# Fitting a minibinder to an Actinoplanes DUF1508 protein

The site on this DUF1508 domain-containing protein from Actinoplanes poses a mixed chemical problem. Its strands expose hydrophobic side chains among several arginines, so a partner must cover nonpolar surface while accommodating positive charge. Here that partner is a helical minibinder of 94 residues.

Target sequence: MSAARFRVLQLQPGRVYWRLLAINNRDLGRAATAFPDVRSCRAAVVWLQEHAAQLSVLTVRTGPTSWGWRIVADGPAVAVASRQYQRRIQAEQAAAIVLALIPGAEPLADDGVLAI

Starting binder: VEEMNAELRRLYDEMKANGAEAAALLAEARKRADAGDAELAQLMSLQRVFQDILSLVSTEDYEDEEFMRIDIEFRREIVNFQRTLIAKLRRRLA

Predicted structure:
């Protein structure tokens, strides 16, 4: 399962997100909030990888015909689903896959920084 | 809830419009660029990322307030970036 990878998405100075991409480049999930720099974003990814077993999933109805997930630790969400699913079970399965992929995913690489 | 969904819809519409404008400007910039223009390649890669993100956005109203707040902030940041990208492309083409 080393095929999943974290990638940087820097939208403006001081606003850095991570995205988790599957081997086929599908966007599985992203940071729930921005980080002030790439270093802090990378540290958060490392923390997620080291503490994946202690993370909780909230499967939520995000719309009339859609379900998503949030990953939480002890406070606000740390990650959210990038995709919405038609069934609750599909969102649950997607979140379980994400949690299983996080420990072994490629860590955040510098070559994903896209600042302008 | 209704106010948050109205903002999400407004932001989606702006993301879509900005995406189309950026794509048109990038196409024109590509026609003028020399081979190996690294800055242009970076801008094209960023636009591709935003097109991918836009393709995942739900067109339904959302029902979960925390997800709404998270997504509003994210969409606002995307819109801000798109405006910067468009401005940069316009200066480049001027």
């Amino acid at each position: 399962m080393s095929a999943a990878r974290f990638r940087v998405l820097q939208l403006q100075p001081g606003r850095v997100y991570w995205r988790l991409l599957a081997i086929n480049n599908r966007d599985l999930g992203r940071a729930a909030t921005a980080f002030p720099d790439v270093r802090s974003c990378r540290a958060a990814v490392v923390w997620l990888q080291e503490h994946a077993a202690q993370l909780s999933v909230l499967t939520v109805r995000t719309g009339p015909t859609s379900w998503g997930w949030r990953i939480v630790a002890d406070g606000p969400a740390v990650a959210v689903a990038s995709r919405q699913y038609q069934r609750r079970i599909q969102a649950e399965q997607a979140a379980a896959i994400v949690l299983a992929l996080i420990p072994g995913a490629e860590p955040l690489a510098d070559d994903g920084v896209l600042a302008i | 809830v209704e106010e948050m969904n109205a903002e999400l819809r407004r932001l989606y519409d702006e993301m879509k419009a900005n995406g189309a404008e950026a794509a048109a400007l990038l196409a024109e910039a590509r026609k003028r660029a020399d081979a190996g223009d690294a800055e242009l390649a970076q801008l094209m890669s960023l636009q591709r990322v935003f097109q991918d993100i836009l393709s995942l956005v739900s067109t339904e109203d959302y029902e979960d307030e925390e997800f709404m707040r998270i997504d509003i902030e994210f969409r606002r940041e995307i819109v801000n970036f798109q405006r910067t990208l468009i401005a940069k492309l316009r200066r480049r083409l001027a």

All structures, and all judgments of tighter, weaker or unchanged binding, are computed rather than measured. Each round modifies the incumbent, the best design so far, and substitutions carry forward only when they improve on it.

## Round 1: E77D

Binder E77, on helix 3, lies against target L11, forms a salt bridge with R15 and hydrogen-bonds to Y17. E77D is predicted to tighten binding and becomes the incumbent. Aspartate keeps all these contacts, and binder I78 now reaches target L11. The shorter acid may let the helix settle closer.

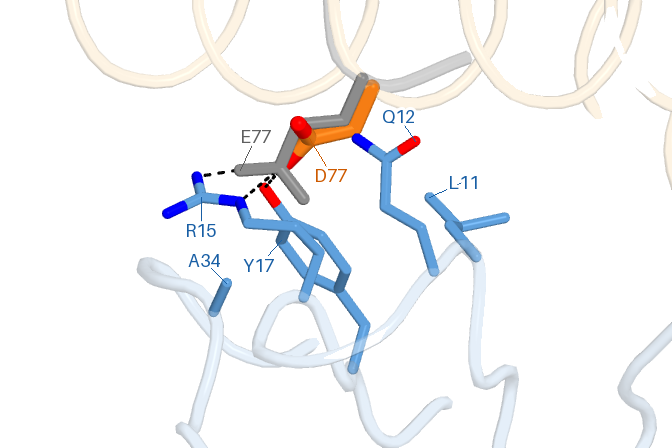
E77D beside target L11, R15 and Y17, with the old side chain gray, the new one orange and target residues blue. The close-ups each come from a single predicted structure, whose polar contacts are dashed; the discussion ignores those that don't recur across predictions.

## Round 2: V49D/D77Q

Binder V49, on helix 2, touches target L9, while D77 pairs with target R15 and Y17. With V49D/D77Q introduced, predicted affinity falls. D49 bridges to target R7 and R19 but leaves L9. Q77 exchanges its salt bridge and hydrogen bond for a bond to target Q12. Either trade could be responsible.

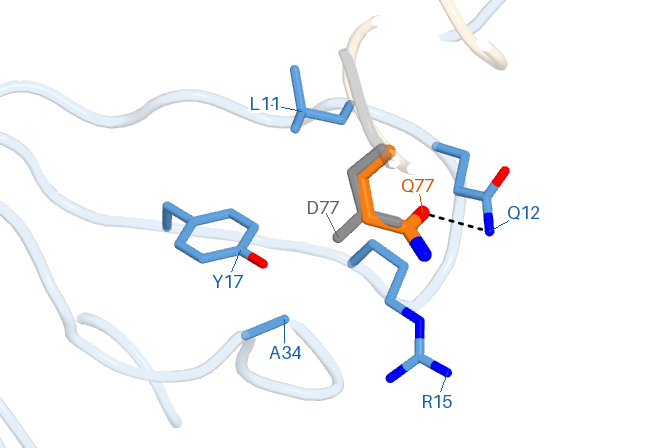
D77Q near target Q12, R15 and Y17.

## Round 3: L85A

Binder L85, on helix 3, only grazes target I116. L85A is a computed regression from the incumbent. Alanine still meets I116, but helix 2 loses contacts with target L11, L114 and A115. The cost may therefore be indirect, through a shift in how the helices sit.

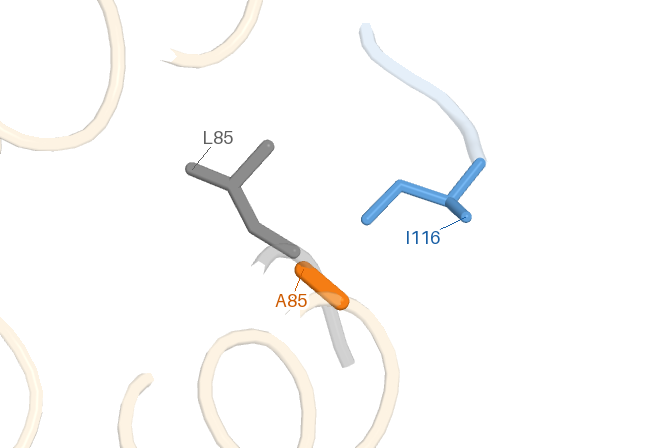
L85A beside target I116.

## Round 4: L56K/F67W

Binder L56, on helix 2, touches target D27 and S82; F67, on helix 3, covers target V60, T62, W69, R70 and V80. The pair is expected to leave binding just as tight. K56 trades target D27 for R83, and W67 extends to target G68, A81 and Q84. Binder D52 also approaches the like-charged target D27, possibly offsetting the wider coverage.

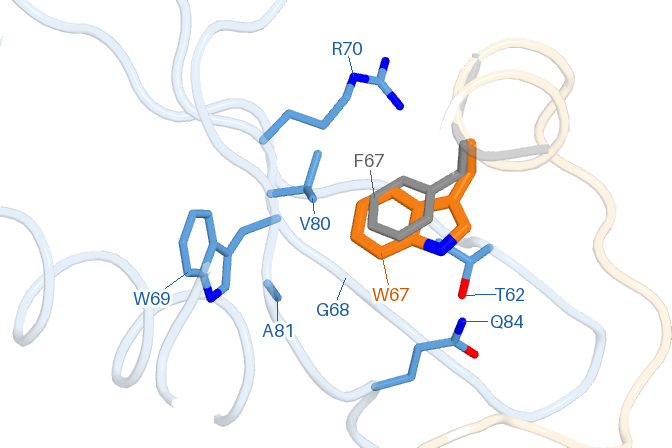
F67W among target T62, W69, R70 and V80.

## Round 5: V49I/Y62F

Binder V49 rests on target L9, and loop residue Y62 brushes target T62 and Q84. With V49I/Y62F, modelled affinity holds steady. I49 only skims target L9 and R19, while F62 settles against target T62. These conservative substitutions seem to exchange minor contacts.

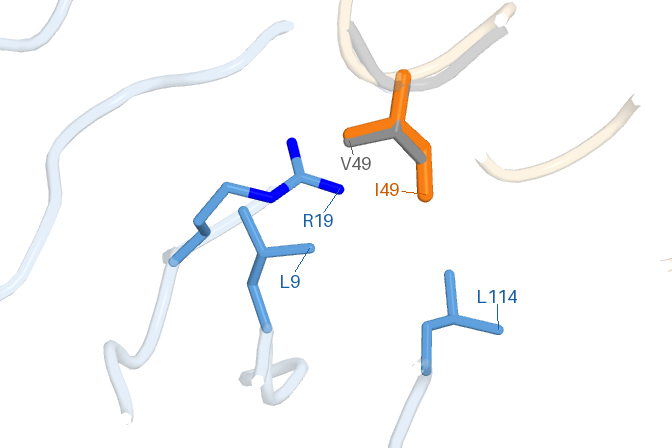
V49I near target L9, R19 and L114.

## Round 6: L46I/F50L

On binder helix 2, L46 contacts target L114 and F50 contacts target L11. L46I/F50L is a predicted improvement, and both substitutions carry forward. I46 spans target L114 and I116, whereas L50 has no stable target contact and binder K88 leaves I116. The β-branched isoleucine may fit this nonpolar patch better, but neither substitution is tested alone.

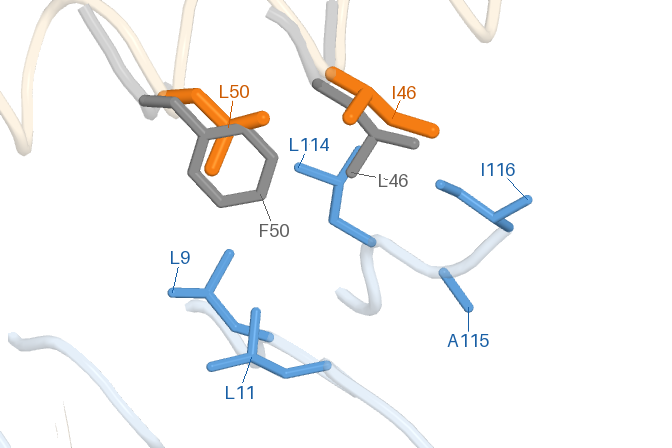
L46I/F50L with target L9, L11, L114 and I116.

## Round 7: D61H

Binder loop residue D61 lies at the fringe of target T62, G63 and P64. D61H probably leaves binding unchanged, according to the prediction. Histidine is equally peripheral, suggesting that the charge here matters little.

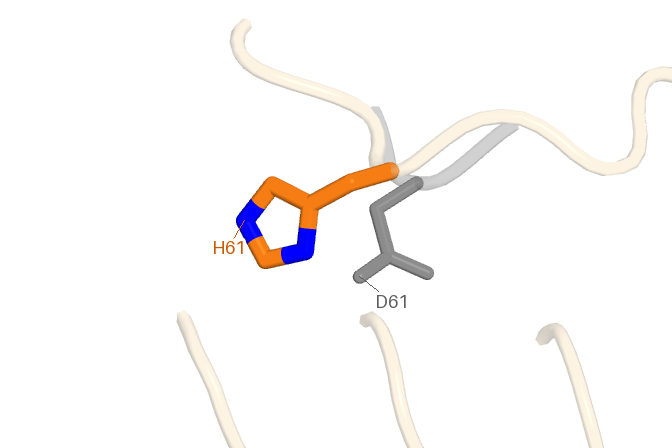
D61H, with no target residue close enough to draw.

## Round 8: L56N/N80Q

Binder L56 now lies against target D27 and R83, while N80, on helix 3, grazes target Q12. With both replaced, computed affinity stays level. N56 retains only R83, and Q80 rests on Q12. Binder D52 gains a salt bridge to target R19 but nears target D27, so gains and losses may cancel.

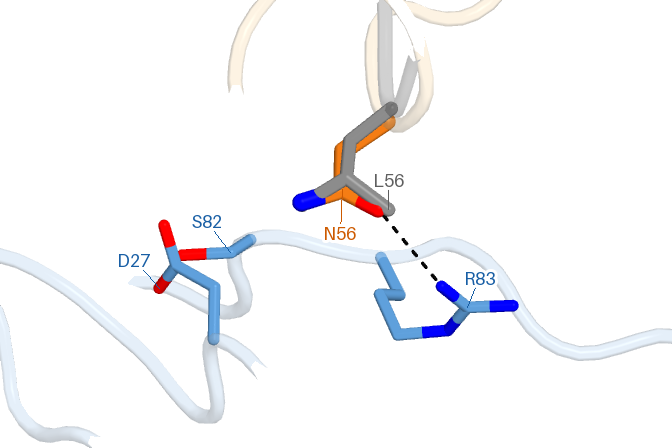
L56N beside target D27, S82 and R83.

## Round 9: I46L/F81A

Binder I46 touches target L114 and I116; F81, on helix 3, touches target L11 and I116. I46L/F81A brings no predicted change from the incumbent. L46 keeps both partners, while A81 keeps only L11. Binder L85 leaves target I116, and V49 gains target L9. The aromatic ring appears dispensable in this combination.

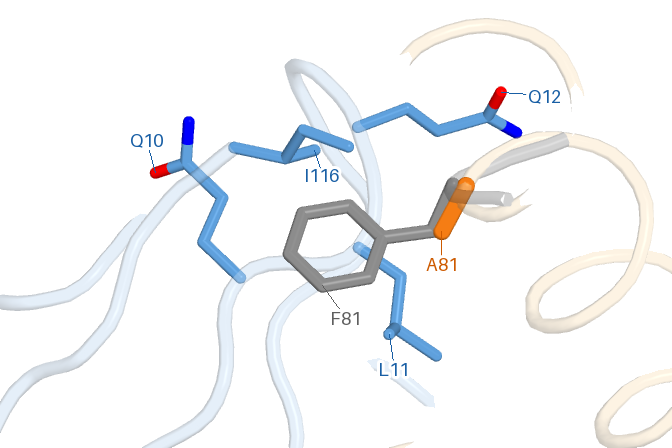
F81A near target L11, Q12 and I116.

## Round 10: F74V

Binder F74, on helix 3, lies against target Y17 and R30. F74V is predicted to loosen binding. Valine reaches only Y17, and binder I78 and L85 lose target L11 and I116, respectively. A broad aromatic face probably suits the flat tyrosine and guanidinium groups in a way that a short branched chain cannot.

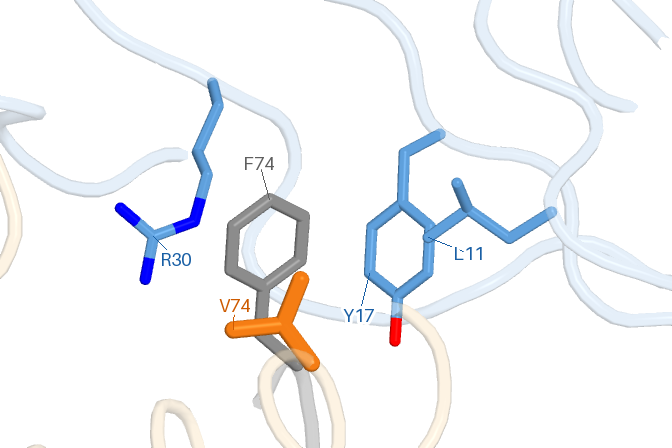
F74V with target L11, Y17 and R30.

## Round 11: I78L/F81M

Binder I78 and F81 share target L11, and F81 also meets target I116. With I78L/F81M introduced, expected affinity is about the same. L78 retains L11, and the flexible M81 adds target L9 and A115. The extra contacts bring no evident benefit.

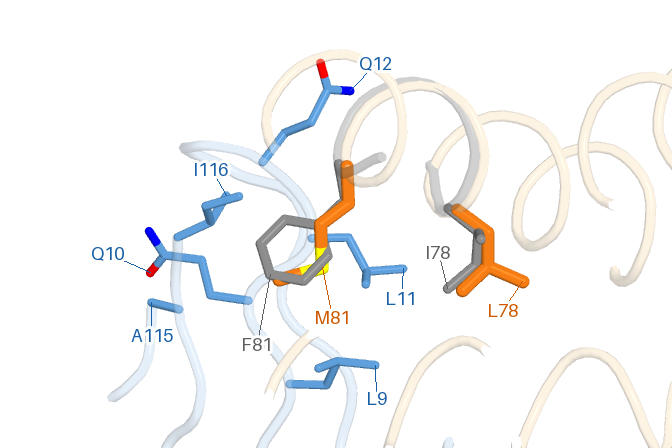
I78L/F81M among target L9, L11, A115 and I116.

## Round 12: A22Y

Binder A22, on helix 1, makes no lasting contact with the target. A22Y matches the incumbent in modelled binding. Tyrosine finds no partner either, presumably because this position lies outside the interface.

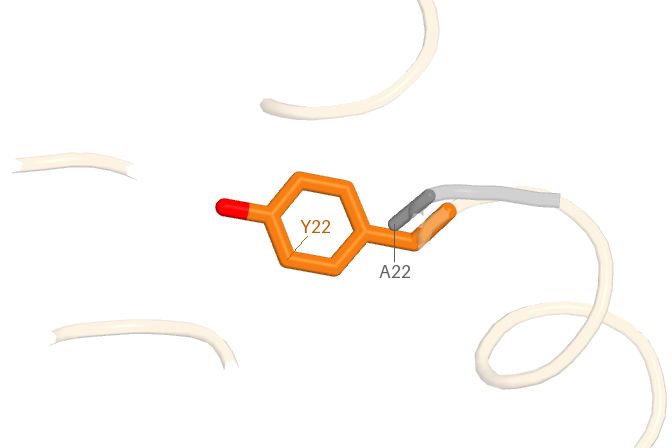
A22Y, with no target residue near enough to show.

## Round 13: F67Q/F81A

Binder F67 covers target V60, T62, G68, W69, R70 and V80, while F81 spans target L11 and I116. F67Q/F81A is predicted to bind more tightly and becomes the incumbent. Q67 hydrogen-bonds to target R70, and A81 keeps target L11. Binder E63 gains a salt bridge to target R61, while V49 and L56 gain target L9 and S82.

An amide may suit the arginine better than a ring does. F81A brought no gain in round 9, which points toward Q67, but its different companion there prevents a firm assignment.

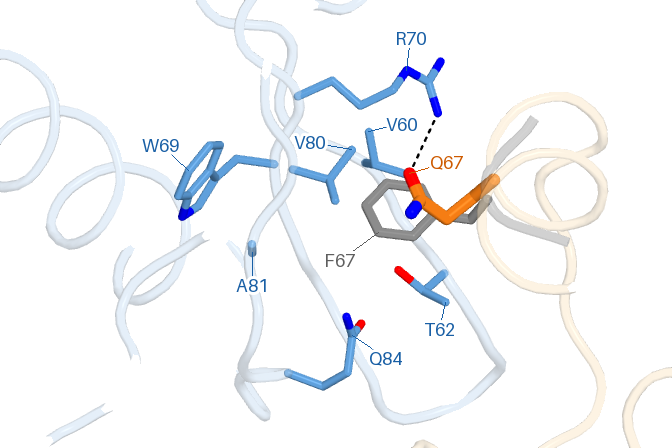
F67Q among target V60, T62, R70 and V80.

## Round 14: Y62T/D77V

Binder Y62 rests on target T62, and D77 engages target L11, R15 and Y17. With Y62T/D77V, computed affinity drops. The new threonine adds a hydrogen bond to the backbone of target R61, but binder E63 loses its links to target R61, T62 and G63. V77 keeps its neighbours without the salt bridge or hydrogen bond. Loss of the acid is a plausible cause, consistent with round 2, although the loop changes may contribute.

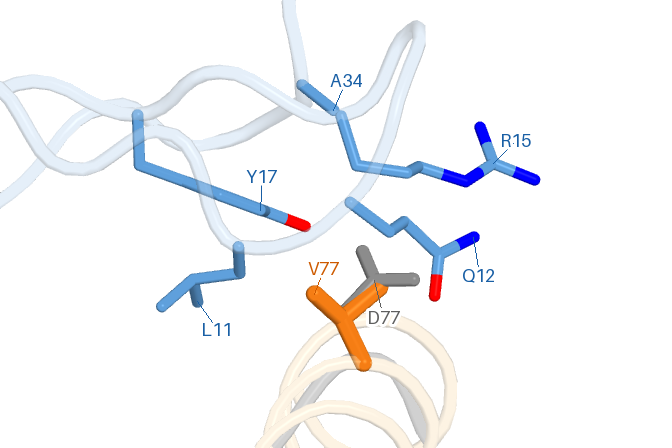
D77V beside target L11, R15 and Y17.

## Round 15: Q42F/E63M

Binder Q42, on helix 2, hydrogen-bonds to the backbone of target A115. Loop residue E63 pairs with target R61 and bonds backbone to backbone with target T62. Q42F/E63M is a predicted tie with the incumbent. F42 lies against target L114 and A115, and M63 loses the salt bridge but preserves the backbone bond. New packing may compensate for the lost polar contacts.

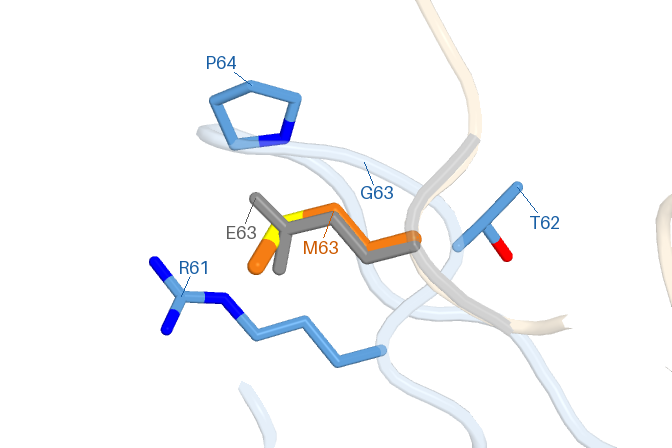
E63M alongside target R61, T62, G63 and P64.

## Round 16: D61Y/N80S

Binder D61 skims target T62, G63 and P64, while N80 touches and hydrogen-bonds to target Q12. D61Y/N80S is expected to bind just as tightly. Y61 stays peripheral, and S80 keeps the hydrogen bond. Binder S58 takes over from E63 in bonding to the backbone of target T62, perhaps offsetting the loss of E63's salt bridge as well.

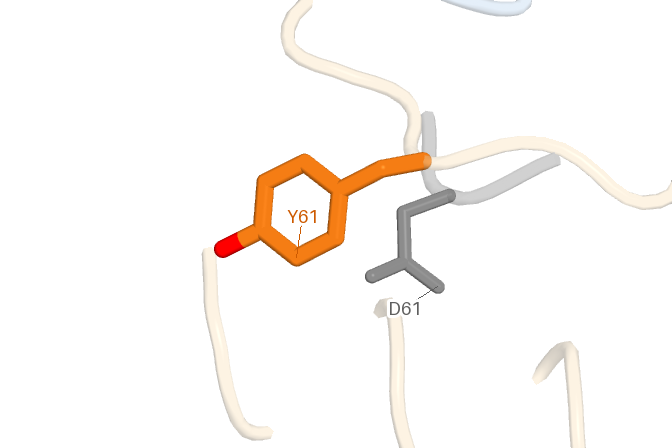
D61Y, with no target residue within drawing range.

## What the target wants

The best design comes from round 13. It carries L46I/F50L/F67Q/E77D/F81A and ranks far above the start in predicted binding.

Final binder: VEEMNAELRRLYDEMKANGAEAAALLAEARKRADAGDAELAQLMSIQRVLQDILSLVSTEDYEDEEQMRIDIEFRRDIVNAQRTLIAKLRRRLA

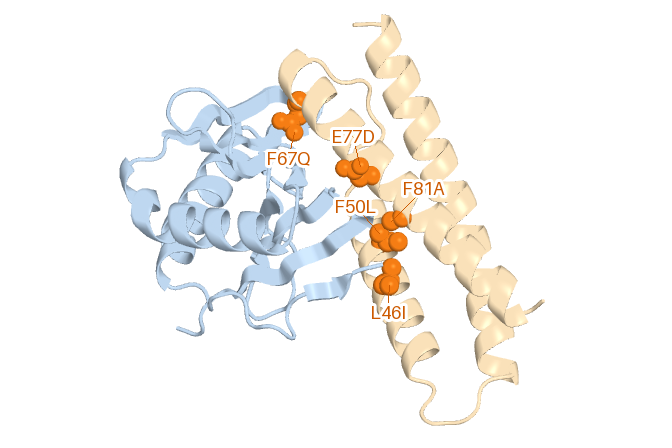
The final complex, with the target pale blue, the binder pale orange and side chains that differ from the start as orange spheres.

The predictions favor an interface built around binder helix 3, with an aromatic residue at 74 against target Y17 and R30, and a short acid at 77 for target R15 and Y17. Binder D64, D71 and E73 pair with target R70, R30 and R15, although these acids are never varied. Glutamine at 67 is favored together with alanine at 81. On helix 2, isoleucine at 46 covers target L114 and I116 and is favored together with leucine at 50, while valine at 49 supplies a nonpolar partner for target L9.

The predictions argue against shrinking binder F74 or L85 and, less certainly, against neutralizing position 77 or placing an acid at 49. Binder positions 22, 56, 61 and 80 tolerate the substitutions tried, and wider packing at 67 or 81 brings no computed gain in the combinations tested.